The site on this DUF86 domain-containing protein poses a mixed chemical problem. Its helices present arginine and lysine beside small hydrophobic patches, while an adjoining loop carries aspartates. A binder has to cover the nonpolar surface without burying charges or backbone groups that then lack a partner.

Target sequence: MRLESAKLLWDASEAAKAVRTFTEDVTRDQFFADLLLRSAVERQLEVLGEALVRLRRDDLETAGRIPDLRKIIGMRNVIAHEYGDIDYETVWVVVTKYIGPLIADLDRLLAEADSPTDPIKLGSP

Starting nanobody: QVQLVESGGGSVQPGGSLRLSCVVSGYTDIVDAAGWFRQVPGKGLEWVSGIVLVYDITYYADSVKGRFTISQDNAKNTVYLQMNSLKPEDTAMYYCAAGPSDTGSPDEYNYWGKGTQVTVSS

The predicted pose of the binder on its target:
């Protein structure tokens, strides 16, 4: 794994973990009623999606090891869209269904990068 | 390579309907969003409609809301634009666009078709 890819995975992991922390013990009704919480989650999902778009562009092999990558990148498009209201029902599905498995996948890939038998490949010397 | 081929354009009377198709082929793993733009000669591109493919979430310009419907068929890698209640001002060259981003801005789309002409006249 390239150093640049590991940094993008780290950025994605930190954003995904922030989403999980923000929504811990939060019900759907609380989420829909709380503008501050939704704004914080939106920001982290955008950061997460941007990191994964860059990972897919720059390291397709590593990105291919994330099963639900397109769901997460698609959420960035929902949040960032210039011409529409955010579909918060879909945001809630991503938070409750896809964030947890994504964190597990990211943590596994980062652990492989730090392994003594499979170290991060550096770019140029 | 991602390639887009539009079809379904033509001439129709005001109030008529047309369905445009955009077949997306090639390296489609990096296509997360698609959209339709239109251009009248001598004017800039106008965004018409967009879709976030994985969620099937659709967006429309105010000028076409309630008349146009964007949709997809994942089995055929095809995006459609159903245009109903067509008006003379809908006359334009219609372009399909695709890429990893759907912000409604043409600069955010990486791949473009060659366009298909829609003419609405008496």
């Amino acid at each position: 794994m390239r150093l640049e890819s590991a940094k993008l995975l780290w950025d994605a992991s930190e954003a995904a973990k922030a989403v999980r922390t923000f929504t811990e013990d939060v019900t759907r009704d609380q989420f829909f009623a709380d503008l501050l919480l939704r704004s914080a989650v939106e920001r982290q999902l955008e950061v997460l999606g941007e990191a994964l778009v860059r990972l897919r562009r720059d390291d397709l092999e590593t990105a291919g090891r994330i099963p639900d990558l397109r769901k997460i990148i698609g959420m960035r498009n929902v949040i960032a869209h210039e011409y529409g209201d955010i579909d918060y029902e879909t945001v809630w599905v991503v938070v409750t269904k896809y964030i947890g498995p994504l964190i597990a996948d990211l943590d596994r890939l980062l652990a492989e990068a730090d392994s003594p038998t499979d170290p991060i490949k550096l770019g140029s010397p | 390579q991602v390639q887009l081929v539009e079809s379904g354009g033509g001439s129709v009377q005001p109030g008529g309907s047309l369905r445009l198709s955009c077949v997306v082929s090639g390296y489609t793993d990096i296509v997360d969003a698609a959209g339709w733009f239109r251009q009248v000669p001598g004017k800039g591109l106008e965004w018409v409609s967009g879709i976030v493919l994985v969620y099937d979430i659709t967006y429309y310009a105010d000028s076409v809301k309630g008349r146009f419907t964007i949709s997809q068929d994942n089995a055929k890698n095809t995006v459609y634009l159903q245009m109903n209640s067509l008006k003379p001002e809908d006359t334009a060259m219609y372009y399909c666009a695709a890429g990893p981003s759907d912000t409604g801005s043409p600069d955010e789309y990486n791949y473009w078709g060659k366009g298909t002409q829609v003419t609405v006249s008496s």

All structures and binding outcomes here are computational predictions, and none has been measured. Numbering runs sequentially along each chain, with no antibody scheme. Residues belong to the binder unless marked as the target's, and each round is compared with the best design so far, called the reference.

Initially, CDR1 meets target Arg56 and Arg70, CDR2 lies across the helix around target Gly74, and CDR3 reaches target Asn77, His81 and Glu82.

## Round 1: positions 100 and 105

Changing proline 100 to threonine and serine 105 to threonine leaves the score essentially level. Pro100 makes a backbone hydrogen bond to target Asn77, whereas Thr100 only grazes target Arg56 and Asn77. Position 105 stays peripheral, and Thr103 loses its backbone bond to target Glu82. The starting design remains the reference.

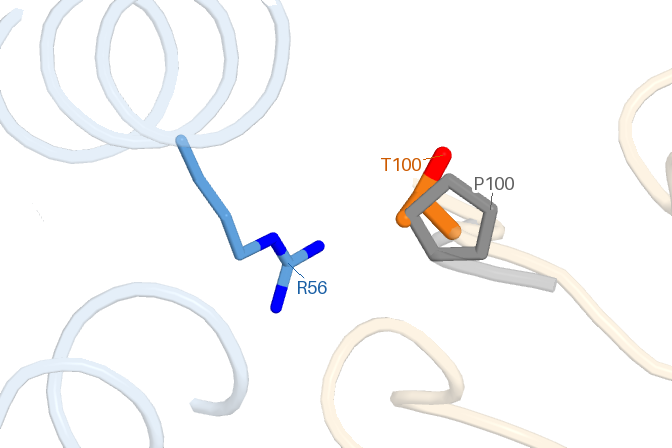
Proline 100 to threonine beside target Arg56, with the old side chain gray, the new one orange and the target blue. Throughout, dashed lines are the polar contacts of just the one model drawn; a bond that most other predictions lack is treated as absent in the text.

## Round 2: positions 100 and 102

Proline 100 to valine with aspartate 102 to leucine is far superior by the score. Val100 keeps the backbone bond to target Asn77 and adds packing against target Val53. Asp102 was bonded to target His81; Leu102 instead rests against target Asn77 and Tyr83, with a backbone bond to the former.

Thr103 and Gly104 gain hydrogen bonds to target Glu82, although Asp32 loses its salt bridge to target Arg70. Better nonpolar burial is a plausible explanation, but neither replacement can be credited alone. Both enter the reference.

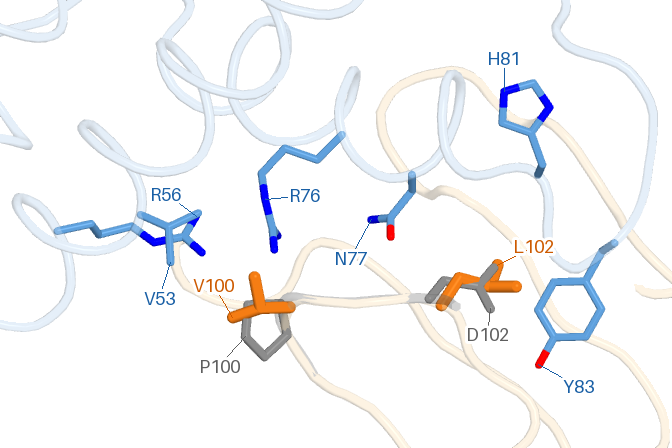
Proline 100 to valine and aspartate 102 to leucine, with target Val53, Asn77, His81 and Tyr83.

## Round 3: positions 52 and 100

With valine 52 to glutamine and valine 100 to glutamine, the design scores as far inferior. The valines sat against target Asn77 and Val53, respectively, and the variant has no reliably predicted pose. Longer polar side chains may suit these contacts poorly, though either could be responsible.

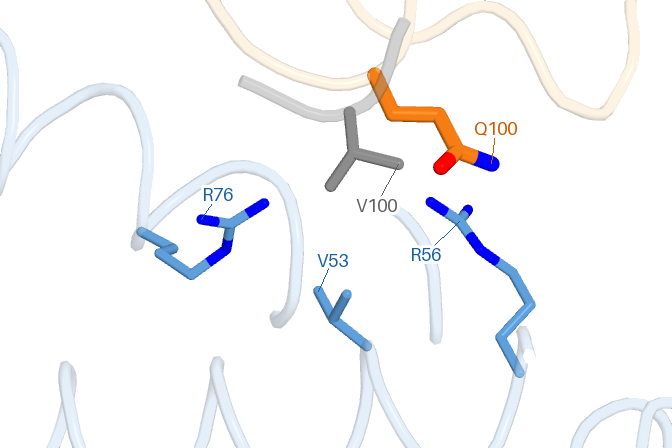
Valine 100 to glutamine near target Val53, Arg56 and Arg76.

## Round 4: positions 33 and 57

Alanine 33 to leucine plus isoleucine 57 to leucine is inferior by the score. Position 33 only brushes target Asn77 either way, while Leu57 keeps target Asp87 and adds target Val78. However, the pose shifts, separating Val100 from target Val53 and Tyr59 from target Tyr83. The local gain seems to be outweighed by packing lost elsewhere.

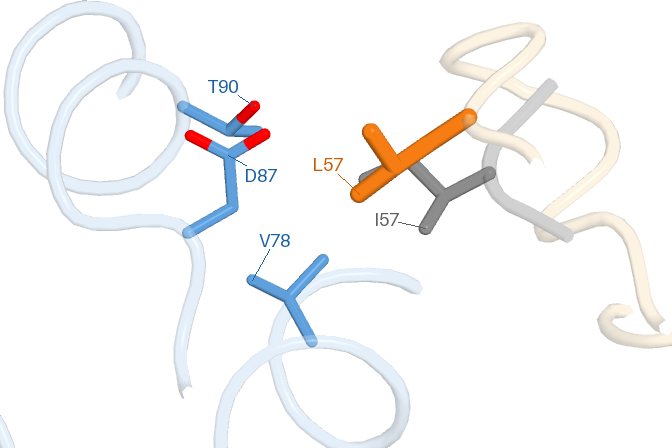
Isoleucine 57 to leucine beside target Val78, Asp87 and Thr90.

## Round 5: positions 55 and 105

Taking tyrosine 55 to arginine and serine 105 to arginine gives a far inferior score. Tyr55 lies against target Lys71, Gly74, Met75, Val78 and Thr90 and hydrogen-bonds to that lysine's backbone. The variant cannot be placed with confidence. Since Ser105 had no stable contact, losing the ring is the likelier cause, although Arg105 could also interfere.

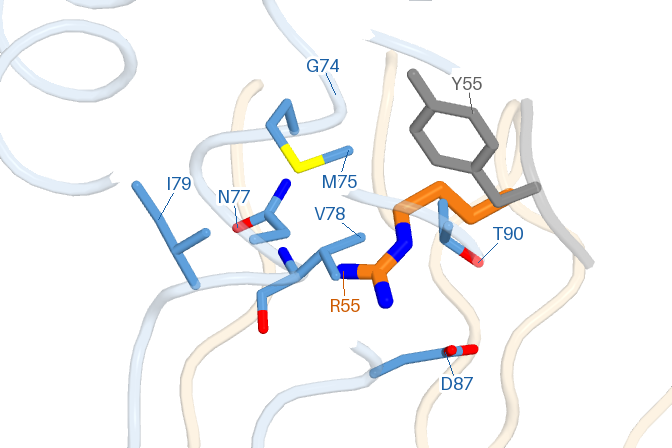
Tyrosine 55 to arginine, laid onto the earlier pose, with target Gly74, Met75, Val78 and Thr90.

## Round 6: positions 55 and 103

Tyrosine 55 to asparagine and threonine 103 to methionine together are far inferior by the score. No dependable pose emerges. Asparagine can hydrogen-bond but is probably too short to fill the tyrosine's place, and methionine lacks the hydroxyl through which Thr103 bonded to target Glu82.

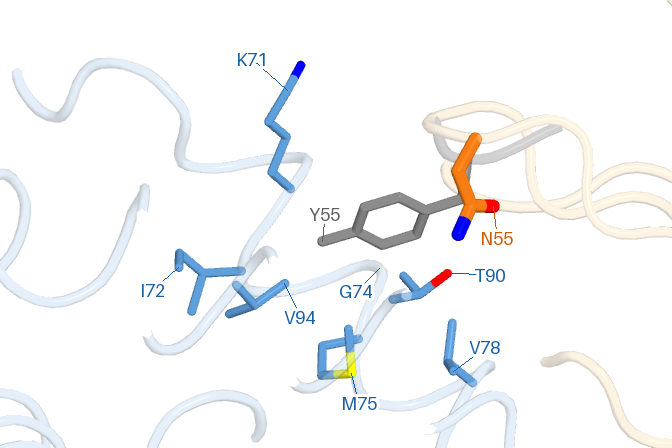
Tyrosine 55 to asparagine, overlaid on the earlier pose, with target Lys71, Met75, Val78 and Thr90.

## Round 7: positions 55 and 100

For tyrosine 55 to leucine with valine 100 to methionine, the score is far inferior. Both newcomers are hydrophobic, yet the model finds no trustworthy arrangement. Greasiness alone may be insufficient at 55, where tyrosine offers both a flat ring and a hydroxyl, but Met100 clouds that inference.

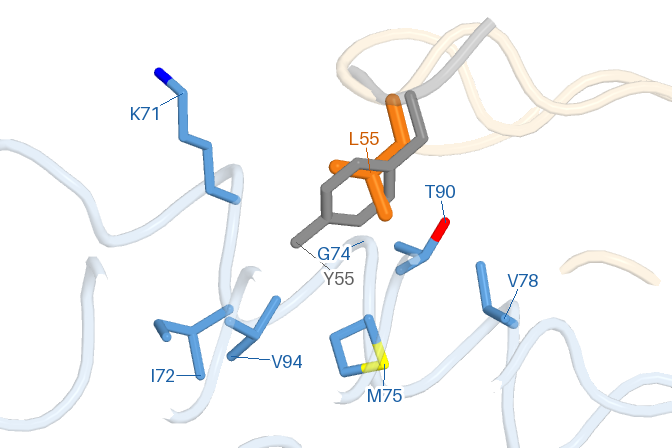
Tyrosine 55 to leucine among target Lys71, Gly74, Met75 and Val78.

## Round 8: positions 100 and 102

Combining valine 100 to tyrosine with leucine 102 to threonine proves far inferior by the score. Both backbone bonds to target Asn77 survive, and Tyr100 still meets target Val53. Thr102, however, lacks leucine's packing against target Asn77 and Tyr83, and neighboring hydrogen bonds to target Glu82 and Tyr83 disappear. This suggests that the leucine matters, though extra bulk at 100 may also disturb the loop.

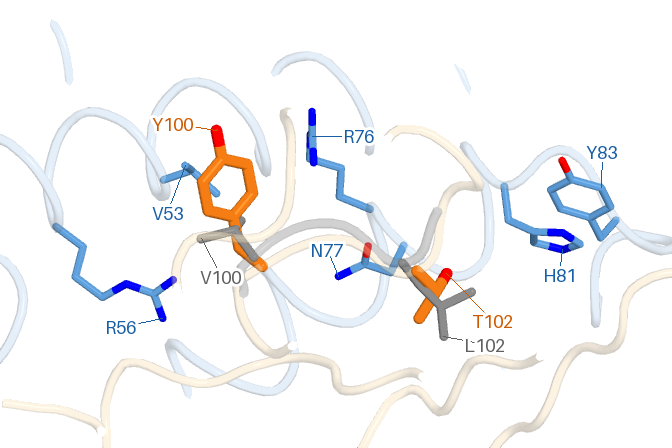
Valine 100 to tyrosine and leucine 102 to threonine, with target Val53, Asn77 and Tyr83.

## Round 9: positions 30 and 54

Isoleucine 30 to glutamate with valine 54 to aspartate scores as inferior. Ile30 leaned on target Arg56, which Glu30 hardly reaches. Val54 packed against target Arg70 and Lys71; Asp54 forms a salt bridge with the first and a backbone bond with the second. The new pairing may not repay the lost packing and the cost of stripping water from a carboxylate.

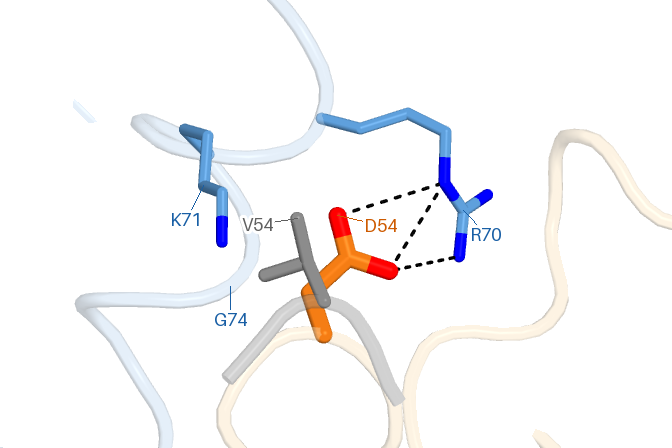
Valine 54 to aspartate beside target Arg70, Lys71 and Gly74.

## Round 10: positions 100 and 101

Valine 100 to leucine and serine 101 to asparagine roughly tie with the reference. Leu100 retains valine's contacts and also reaches target Arg76, to which Asn101 now hydrogen-bonds. A somewhat larger aliphatic residue appears tolerated at 100, but the added contacts bring no clear benefit and neither replacement is kept.

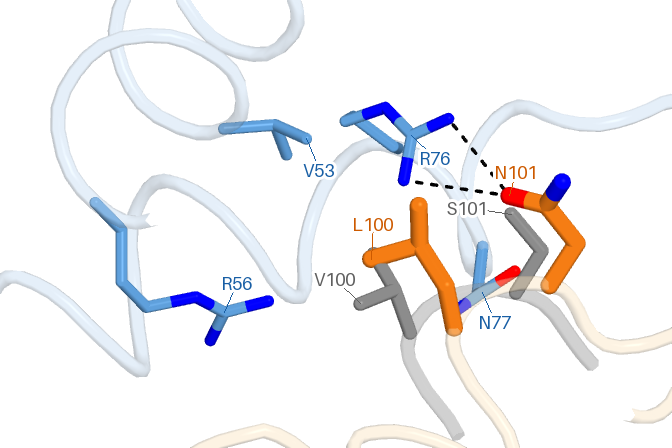
Valine 100 to leucine and serine 101 to asparagine, with target Val53, Arg76 and Asn77.

## Round 11: positions 59 and 103

The pairing of tyrosine 59 to leucine and threonine 103 to tryptophan is far inferior by the score. Position 59 trades target Tyr83 for target His81. Trp103 lies against target Ala80 and Glu82 but lacks threonine's hydrogen bonds to target Glu82 and Tyr83. Gly104 also releases target Tyr83, so a poorer hold on that residue may explain the drop.

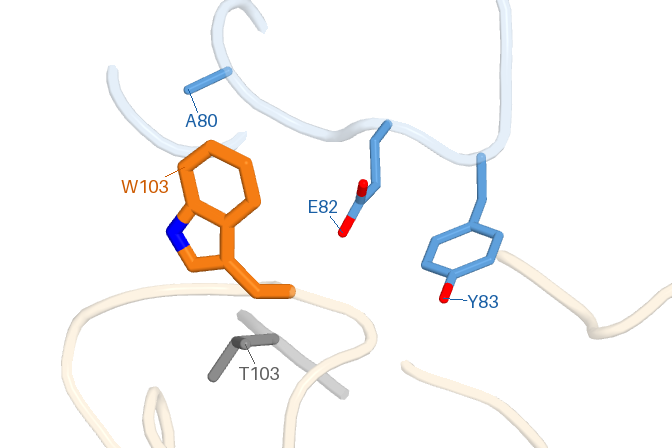
Threonine 103 to tryptophan near target Ala80, Glu82 and Tyr83.

## Round 12: positions 52 and 57

After valine 52 to leucine and isoleucine 57 to threonine, the score is far inferior. The original residues rested on target Asn77 and Asp87, respectively. One side chain grows while the other becomes smaller and more polar, and without a credible pose their effects cannot be separated.

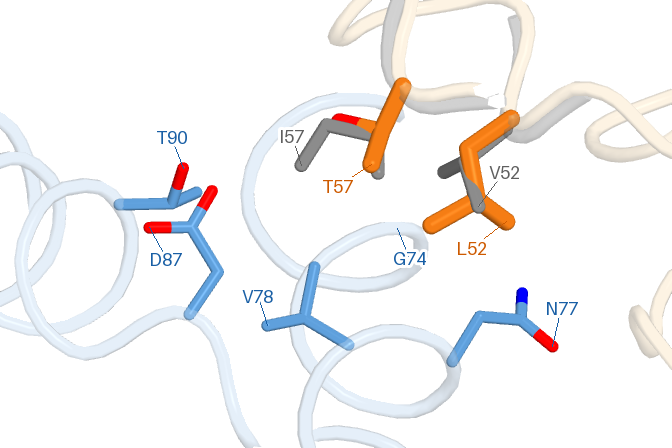
Valine 52 to leucine and isoleucine 57 to threonine, with target Asn77, Val78 and Asp87.

## Round 13: positions 32 and 103

Aspartate 32 to glutamate plus threonine 103 to histidine comes out far inferior by the score. Glu32 keeps the salt bridge to target Arg56, adds one to target Arg70 and touches target Ile73. His103 preserves the bonds to target Glu82 and Tyr83. These apparently favorable contacts do not explain the result.

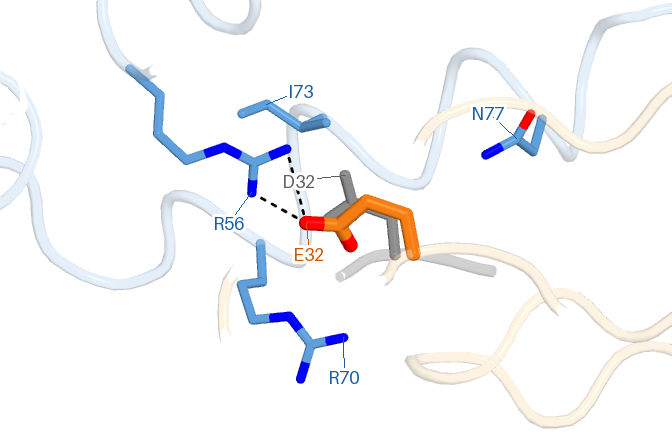
Aspartate 32 to glutamate among target Arg56, Arg70 and Ile73.

## Round 14: positions 52 and 104

With valine 52 to leucine and glycine 104 to valine, the design is inferior by the score. Leu52 adds target Val78 to its contacts. Val104 gains packing against target Tyr83 but loses glycine's backbone bond to target Glu82, and Leu102 no longer packs against target Asn77. Valine may restrict the loop, or Leu52, also present in round 12, may fit poorly.

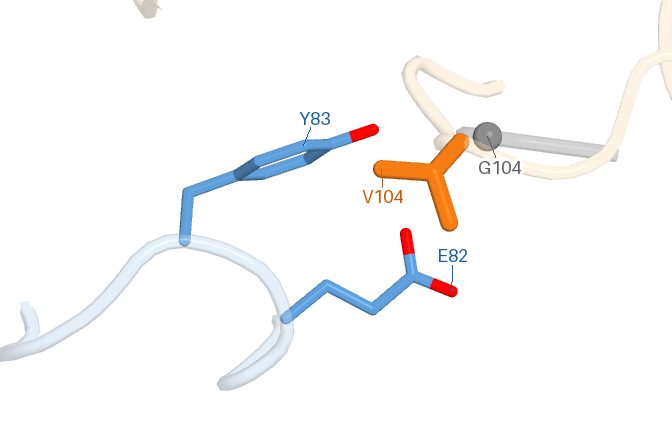
Glycine 104 to valine beside target Glu82 and Tyr83.

## Round 15: positions 55 and 104

Tyrosine 55 to lysine with glycine 104 to asparagine yields a far inferior score. The predicted pose is too uncertain to interpret. A flexible, charged chain is probably a poor substitute for a ring against target Met75 and Val78, while Asn104 could upset the backbone bonds to target Glu82 and Tyr83.

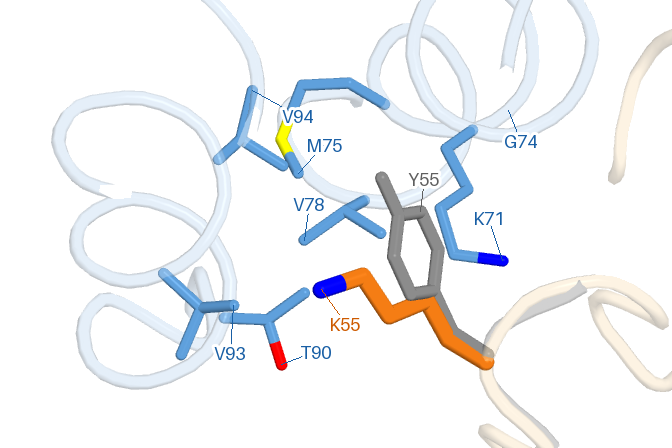
Tyrosine 55 to lysine, placed on the earlier pose, with target Lys71, Met75, Val78 and Thr90.

## Round 16: positions 30 and 103

Changing isoleucine 30 to glycine and threonine 103 to serine is superior by the score. Gly30 gives up most contact with target Arg56. Ser103 keeps the backbone bond to target Tyr83 but drops the bond to target Glu82. Elsewhere, Asp29 settles against target Leu60 and Ile57 against target Val78. Smaller residues may let the loops seat better, though the local contacts do not explain the gain. Both join the reference.

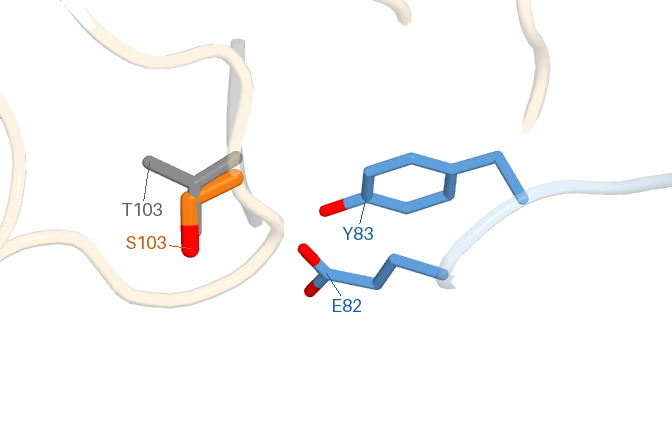
Threonine 103 to serine beside target Glu82 and Tyr83.

## Round 17: positions 59 and 109

Tyrosine 59 to histidine with tyrosine 109 to glutamate scores as superior to the updated reference. His59 still lies against target Tyr83 and now hydrogen-bonds to its backbone. Tyr109 had no lasting contact, whereas Glu109 packs against target Arg57 and forms a salt bridge with it.

Gly30 gains a backbone bond to target Arg56, while Ser101 and Gly104 lose bonds to target Arg76 and Tyr83, respectively. Either new polar pairing could drive the improvement, and both replacements are carried forward.

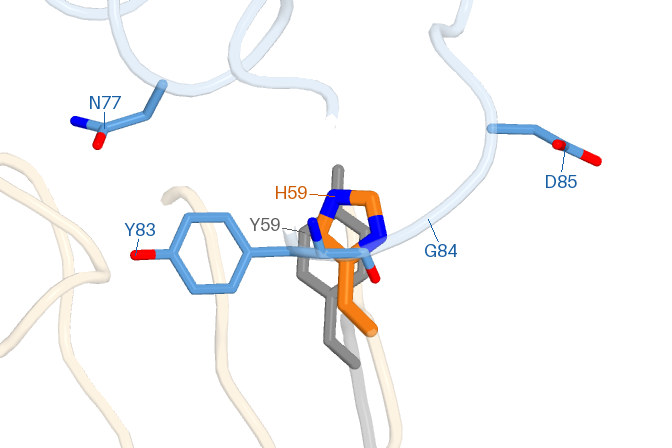
Tyrosine 59 to histidine near target Tyr83, Gly84 and Asp85.

## Round 18: positions 100 and 102

Returning valine 100 to proline and leucine 102 to aspartate is far inferior by the score. This removes the side chains that covered target Val53, Asn77 and Tyr83, and no reliable pose remains. The later gains apparently cannot substitute for this hydrophobic pair.

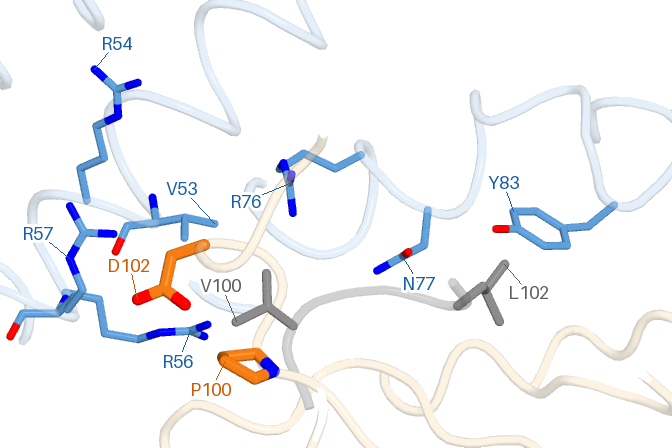
Valine 100 to proline and leucine 102 to aspartate, laid onto the earlier pose, with target Val53, Asn77 and Tyr83.

## What this target wants

The best design is the reference from round 17, far superior to the start by the score and with a confidently predicted interface. It carries Gly30, His59, Val100, Leu102, Ser103 and Glu109.

Final sequence: QVQLVESGGGSVQPGGSLRLSCVVSGYTDGVDAAGWFRQVPGKGLEWVSGIVLVYDITHYADSVKGRFTISQDNAKNTVYLQMNSLKPEDTAMYYCAAGVSLSGSPDEENYWGKGTQVTVSS

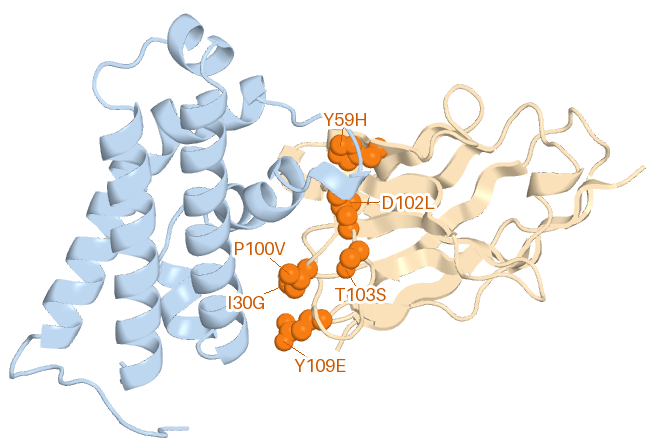
The final complex, with the target pale blue, the binder pale orange and side chains that differ from the start as orange spheres.

The predictions favor an aliphatic pair in CDR3: valine or leucine at 100 against target Val53, and leucine at 102 against target Asn77 and Tyr83, both with backbone bonds to target Asn77. In CDR2 they favor Tyr55, with its ring and hydroxyl, supported by Val52, Val54 and Ile57. Every variant lacking Tyr55 loses a reliable pose, although each carries a second replacement.

Around that core, the models prefer specific polar partners: Asp32 for target Arg56, Glu109 for target Arg57, and His59 for the backbone of target Tyr83. Small residues are favored at 30, 103 and 104.

Allowing for the paired replacements, the predictions argue against short polar residues at 102, larger ones at 52, and bulk at 103 or 104. They also discourage adding salt bridges for their own sake, since designs that gain one to target Arg70 still score as inferior.